# Nanobody substitutions at a helix and loop surface of a DUF4258 protein

The binder covers a largely helical surface of a DUF4258 domain-containing protein from Halobacterium. This surface includes a cluster of basic side chains, a hydrophobic patch, a short loop and an aspartate on a neighbouring strand. The binder is a nanobody that reaches it mainly through CDR3, with a small contribution from CDR1.

Target sequence: MSLSIPRDPSHYQLTIHAKQRRRERDIPLDAIAATIEEGEVRRTHKSGSRLFVGDVAGRDEPLGVVADVTDGDIQTVCWRTS

Starting nanobody: QVQLQESGGGLVQAGGSLTLSCAVSGLTFTNYSMGWFRQAPGKEREFVAAINSSGTGTYYTDSVKGRFTISRDNAKNTVFLQMNSLKPEDTAVYYCAANEVVGNRISTRENNYDYWGQGTQVTVSS

Numbering runs sequentially along each chain and follows no antibody scheme. Every structure and binding outcome here comes from computation, and none from measurement.

At the start, binder Asn99, Glu100, Asn112 and Asp114 meet the basic cluster of target Lys19, Arg22 and Arg23. Binder Asn31 and Val102 lie on the hydrophobic patch around target Leu14, Leu29 and Ile32. Binder Asn104 and Arg105 follow the target from Ser10 to the loop residue Gln13, and binder Arg109 pairs with target Asp73. Each trial modifies the current lead, initially this design, and is compared with it. Substitutions lie in CDR3 unless noted.

## The loop and the flanking helices

Trial 1 puts leucine in place of Arg105 and valine in place of Asn111, and the result is a predicted loss. Leucine rests against target Tyr12 and Gln13 but cannot keep arginine's hydrogen bond to the backbone of target His11. Binder Asp114 also loses its salt bridge to target Arg23, while position 111 only grazes target Ile16 in either form. The lost polar contacts may matter, although the two substitutions cannot be separated.

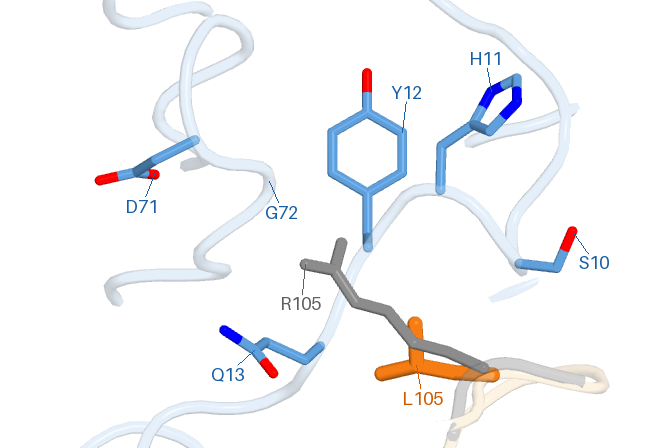
Leucine (new, orange) in place of binder Arg105 (old, gray), with target residues in blue, including His11, Tyr12 and Gln13. Only one of the repeated predictions is pictured each time, with dashes for its possible hydrogen bonds; a bond that most other predictions lack is treated as absent in the text.

In trial 2, tyrosine in place of Asp114 causes a large predicted loss. The aspartate lies against target Lys19 and forms salt bridges with it and with target Arg23. The variant has no reliable modelled pose, so it is only an inference that a bulky, neutral ring suits this positive surface poorly.

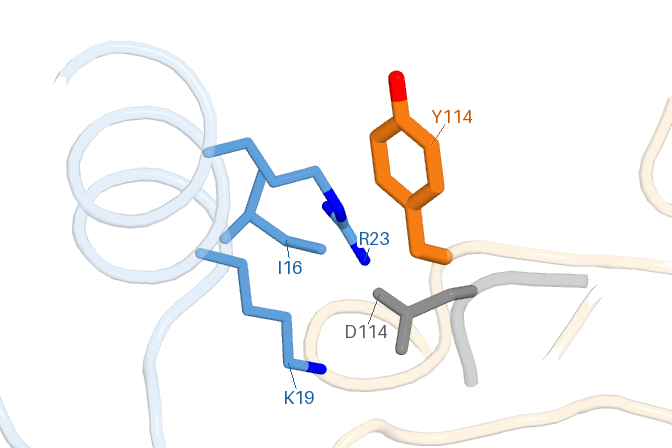
Tyrosine in place of binder Asp114, beside target Ile16, Lys19 and Arg23.

Trial 3, with isoleucine in place of Val101, gives a predicted loss. Valine makes only marginal contact with target Leu29, and the isoleucine variant cannot be placed with confidence. The contacts do not explain why one added methylene group is unfavorable.

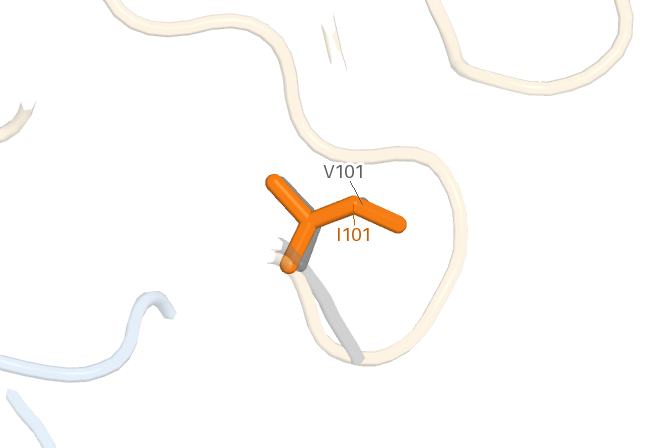
Isoleucine in place of binder Val101, with no target residue near enough to draw.

## Around target Gln13 and Lys19

Trial 4 puts aspartate in place of Asn112 and yields a predicted gain. The backbone hydrogen bond with target Lys19 persists, and the new residue also settles against target Gln13. Since the side chains are similar in size, the benefit may come from that added contact or from extra negative charge near the basic cluster. Asp112 joins the current lead.

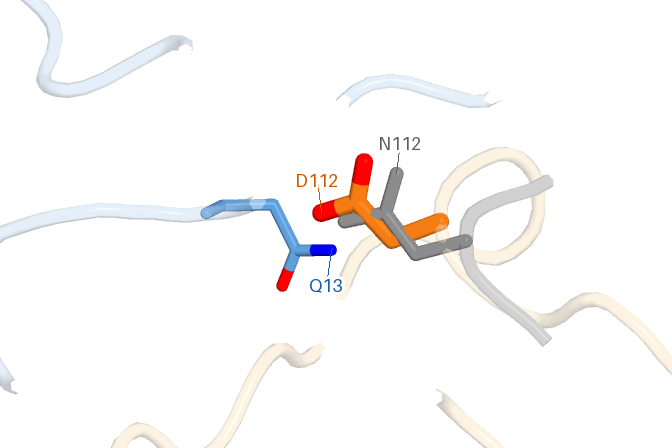
Aspartate in place of binder Asn112, next to target Gln13.

With glycine in place of Asp114, trial 5 shows a large predicted loss. Glycine has no side chain to pair with target Lys19 and Arg23, and no dependable pose emerges. Because the smallest residue fares poorly just as tyrosine does, the missing carboxylate is a likelier common cause than crowding.

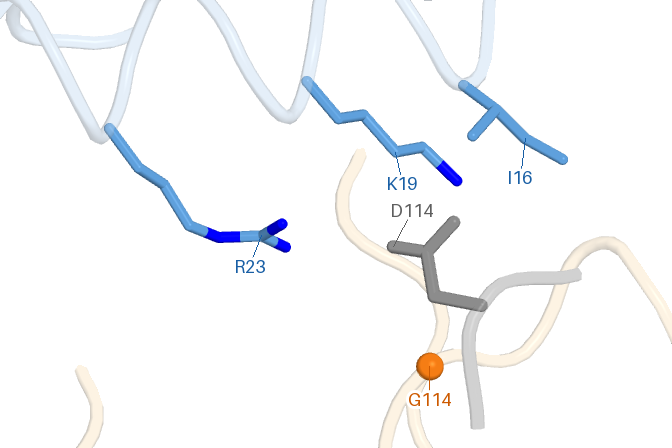
Glycine in place of binder Asp114, with target Ile16, Lys19 and Arg23.

Trial 6 combines alanine in place of Asn111 with tryptophan in place of Asp114, and the predicted loss is large. Asn111 only brushes target Ile16, whereas Asp114 supplies salt bridges to the basic cluster. The new pose is uncertain and neither substitution is isolated, but the result agrees with the other removals of this acid.

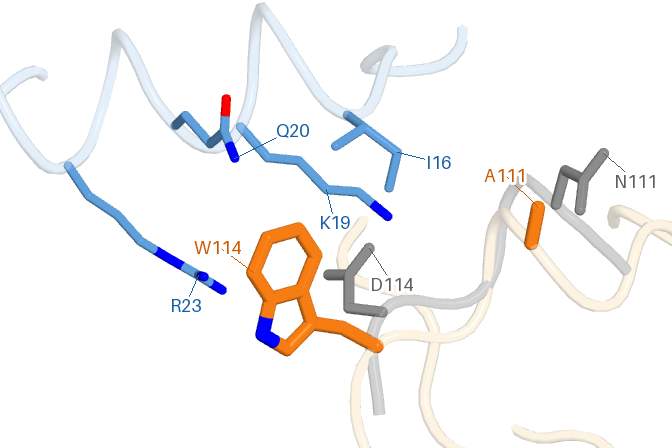
Tryptophan in place of binder Asp114 and alanine in place of binder Asn111, near target Ile16, Lys19, Gln20 and Arg23.

Trial 7 introduces proline in place of Asp112 and serine in place of Tyr115, for a predicted loss. Proline retains the backbone hydrogen bond with target Lys19 but leaves target Gln13, and serine gives up tyrosine's faint contact with target Arg23. The salt bridges from binder Arg109 to target Asp73 and from binder Asp114 to target Arg23 also disappear. These wider effects suggest a shift in CDR3, possibly from proline's constrained backbone.

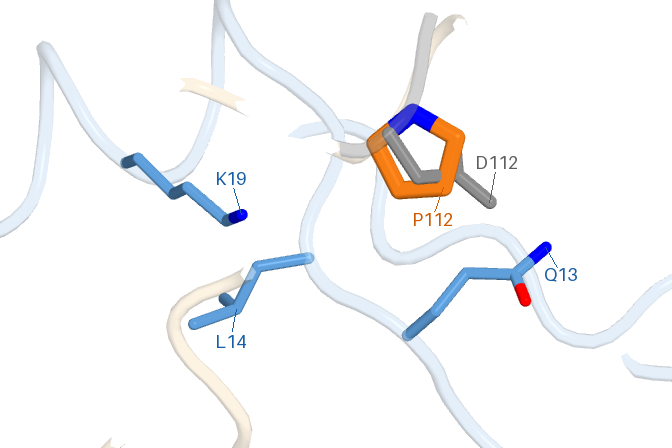
Proline in place of binder Asp112, beside target Gln13, Leu14 and Lys19.

In trial 8, serine in place of Arg105 and tyrosine in place of Asp112 leave predicted binding about unchanged, so the current lead stays. Tyrosine keeps the aspartate's contacts, extends onto target Thr15 and Asp73, and hydrogen bonds to the latter. Serine bonds to the backbone of target Tyr12 instead of His11 and lacks arginine's packing along that stretch. Binder Asn99 loses a hydrogen bond to target Gln13, and binder Arg109 its bridge to target Asp73. The added and lost contacts plausibly cancel.

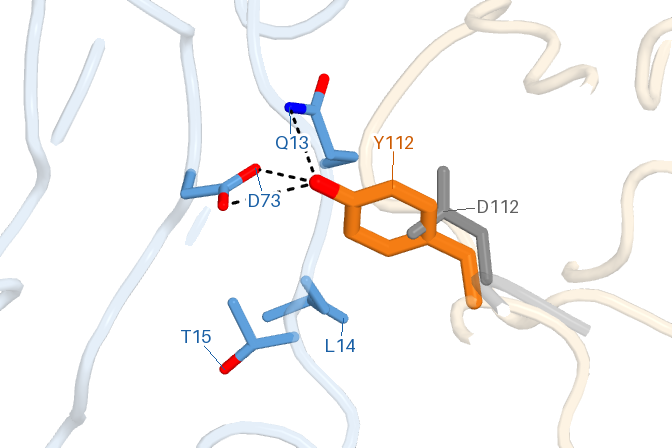
Tyrosine in place of binder Asp112, among target Gln13, Leu14, Thr15 and Asp73.

## The hydrophobic patch and the interface rim

Trial 9 pairs aspartate in place of Asn99 with leucine in place of Val102, producing a predicted loss. Position 99 trades hydrogen bonds to target Gln13 and Lys19 for a salt bridge with that lysine. Leucine stays on target Ile32 and reaches Leu29, but gives up valine's contacts with target Pro9 and Leu14. Binder Arg105 gains a hydrogen bond to target Gln13, while binder Asn104 loses its backbone bond with target Ser10. Either substitution could be responsible, and a new charge pair evidently does not guarantee a gain.

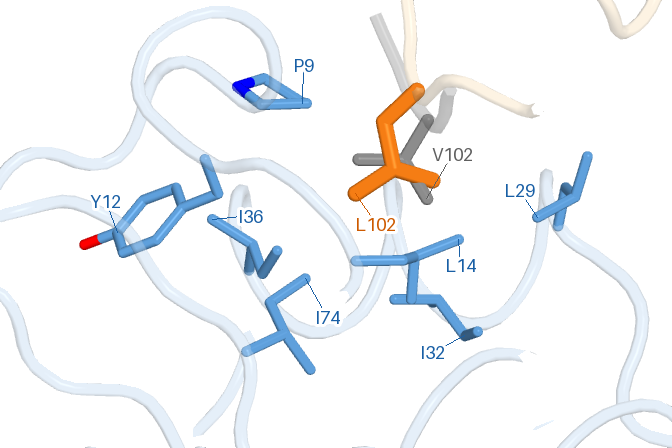
Leucine in place of binder Val102, with target residues including Pro9, Leu14, Leu29 and Ile32.

Histidine in place of Tyr115 brings a predicted gain in trial 10. Both rings sit at the rim and scarcely reach target Arg23, so the contacts offer no explanation. His115 is carried forward.

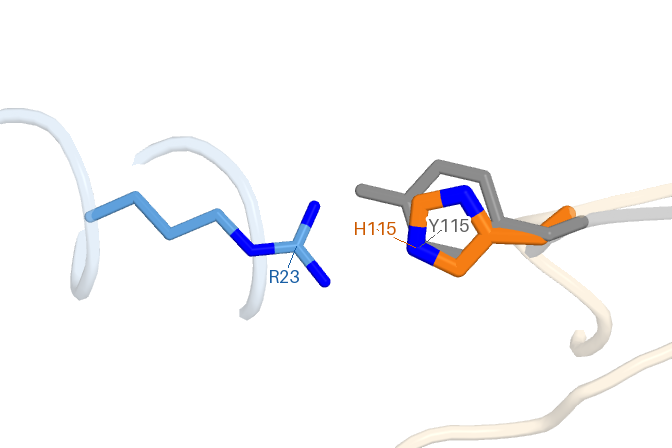
Histidine in place of binder Tyr115, near target Arg23.

Trial 11 puts aspartate in place of Asn31, in CDR1, and histidine in place of Arg105. The outcome is a predicted gain, and both enter the current lead. Position 31 remains against target Leu29, which binder Val102 now also touches. In the preceding lead, arginine hydrogen bonds to the backbones of target His11 and Asp71. Histidine instead bonds to the backbone of target Ser10 and to target Gln13, while still resting on the loop. A compact polar ring may fit well here, though Asp31 could share the credit. The gain comes even as binder Asp114 loses its bridge to target Arg23, suggesting that this pairing is dispensable.

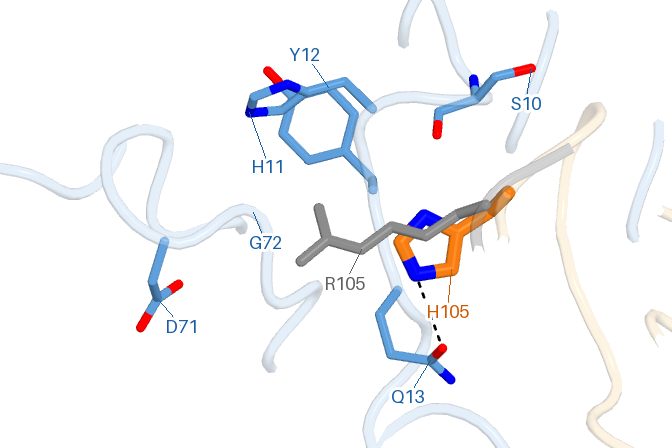
Histidine in place of binder Arg105, alongside target Ser10, His11, Tyr12, Gln13 and Asp71.

In trial 12, leucine in place of Gly103 and aspartate in place of Asn111 lead to a predicted loss. Leucine turns a glancing contact with target Pro9 into packing, but binder Val102 exchanges target Pro9 and Leu29 for Ala33, and binder Asn104 loses its backbone bond with target Ser10. Position 111 remains at the fringe of target Ile16. One reading is that a side chain at 103 displaces its neighbours, although the second substitution may contribute.

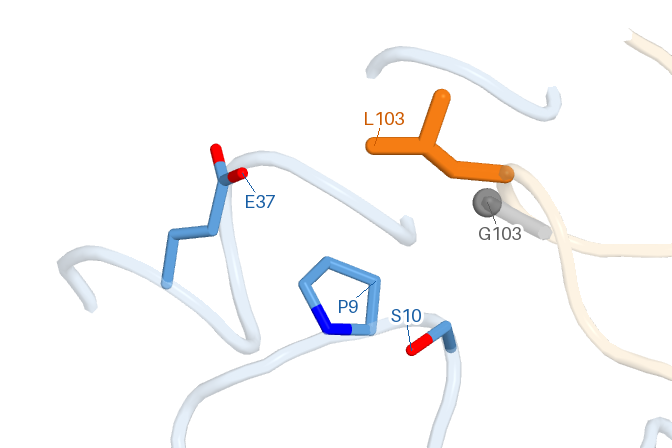
Leucine in place of binder Gly103, near target Pro9, Ser10 and Glu37.

Trial 13 combines isoleucine in place of Val102 with glutamate in place of Asp114, for a predicted gain, and both are kept. Isoleucine preserves valine's contacts with target Pro9, Leu29 and Ile32 and adds target Ala33. Glutamate maintains the packing and salt bridge with target Lys19. Unlike leucine, isoleucine branches near the backbone as valine does, so it may cover more of the patch with little rearrangement. The share due to each substitution is unknown.

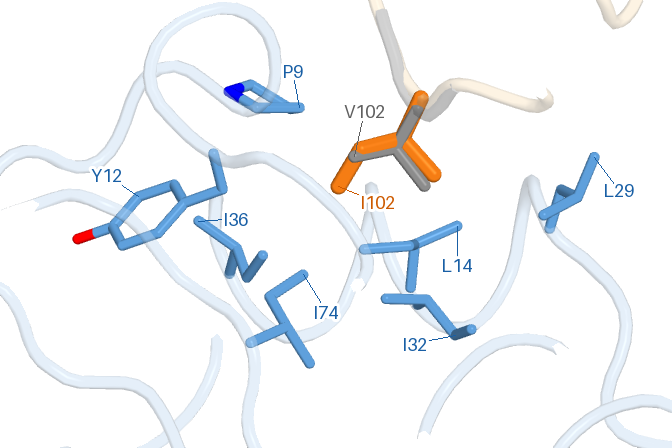
Isoleucine in place of binder Val102, with target residues including Pro9, Leu14, Leu29 and Ile32.

## Polar contacts at target Ser10 and Gln13

Serine in place of Asp112, in trial 14, results in a large predicted loss. The backbone bond with target Lys19 survives, and binder Glu100 gains one with the same lysine. However, target Gln13 loses both its contact with position 112 and its hydrogen bond with binder Asn99. Aspartate may therefore help organize the contacts around this glutamine as well as supplying charge.

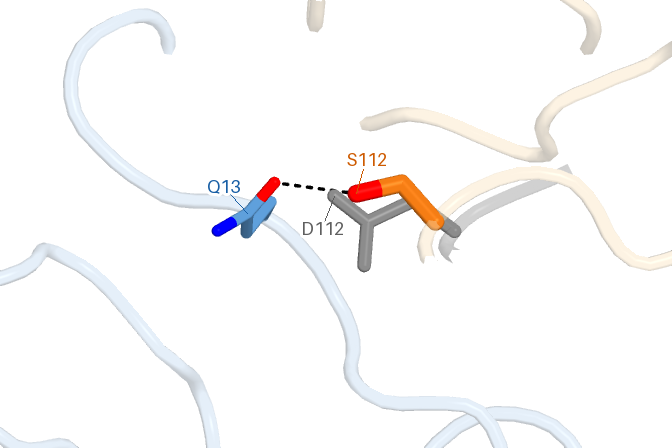
Serine in place of binder Asp112, next to target Gln13.

Trial 15 introduces glycine in place of Asn104 and asparagine in place of Ser107, and a large predicted loss follows. The backbone bond from position 104 to target Ser10 fades to a light touch, while position 107 stays peripheral to target Gln13. Binder Asn99 loses its hydrogen bonds and binder Arg109 its salt bridge. New contacts from binder Ile102 to target Leu14 and Ile74, and from binder Glu100 to target Lys19, do not compensate. Glycine may loosen CDR3, but its effect is not isolated.

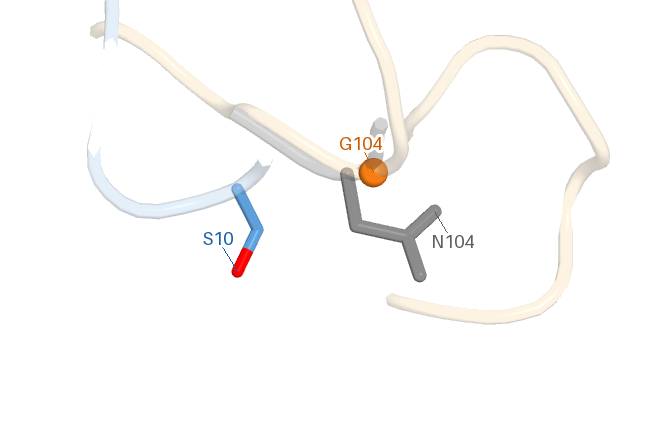
Glycine in place of binder Asn104, beside target Ser10.

Trial 16 puts threonine in place of Val101 and alanine in place of Asp112, giving a predicted loss. Threonine, like valine, only skims target Leu29. Alanine keeps the contacts with target Gln13 and Lys19, and binder His105 gains a hydrogen bond to the backbone of target Tyr12. The contacts do not account for the loss, which could reflect the missing charge at 112 or added polarity at 101.

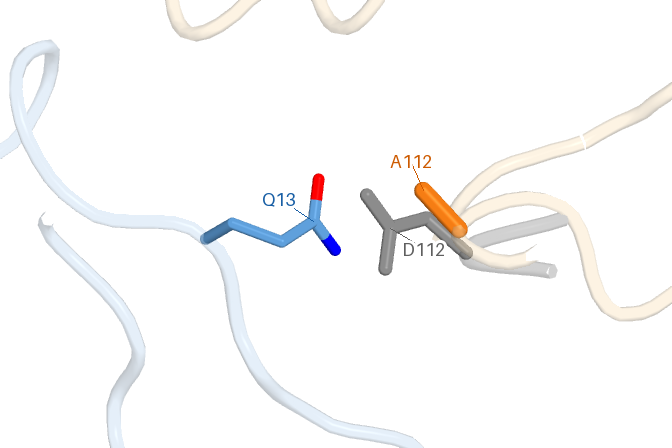
Alanine in place of binder Asp112, next to target Gln13.

## The whole interface

The best design is the lead from trial 13, which shows a large predicted gain over the start and a confidently modelled interface. It carries the new residues Asp31, Ile102, His105, Asp112, Glu114 and His115.

Final nanobody: QVQLQESGGGLVQAGGSLTLSCAVSGLTFTDYSMGWFRQAPGKEREFVAAINSSGTGTYYTDSVKGRFTISRDNAKNTVFLQMNSLKPEDTAVYYCAANEVIGNHISTRENDYEHWGQGTQVTVSS

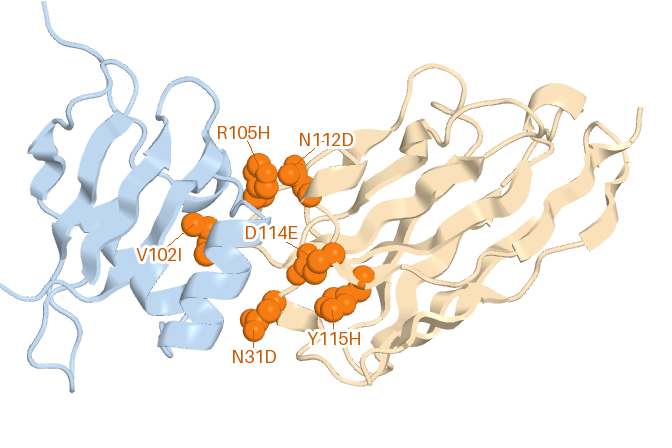
The final complex, with the target in pale blue, the binder in pale orange and side chains that differ from the start as orange spheres.

The predictions favor acidic side chains facing the target's basic cluster. Binder Glu100, never varied, pairs with target Arg22 and Arg23, and aspartate or glutamate at binder position 114 pairs with target Lys19. Aspartate is preferred at 112, between target Gln13 and Lys19, although tyrosine is tolerated alongside serine at 105.

On the hydrophobic patch, the predictions favor a beta-branched, nonpolar residue at binder position 102, with isoleucine in the best design. Along the target's Ser10 to Gln13 stretch, they favor a residue at binder position 105 that both packs and hydrogen bonds, such as histidine. Both preferences, like that for binder Asp31, rest on paired substitutions. Binder Asn99, Asn104 and Arg109 supply the surrounding polar contacts, and histidine is favored at 115 for reasons the contacts do not reveal.

The clearest things to avoid are a neutral residue at binder position 114, serine at 112 and isoleucine at 101. With less certainty, the predictions also disfavor proline at 112, leucine at 102, bulk at 103 and glycine at 104, each of which accompanies lost contacts elsewhere in CDR3.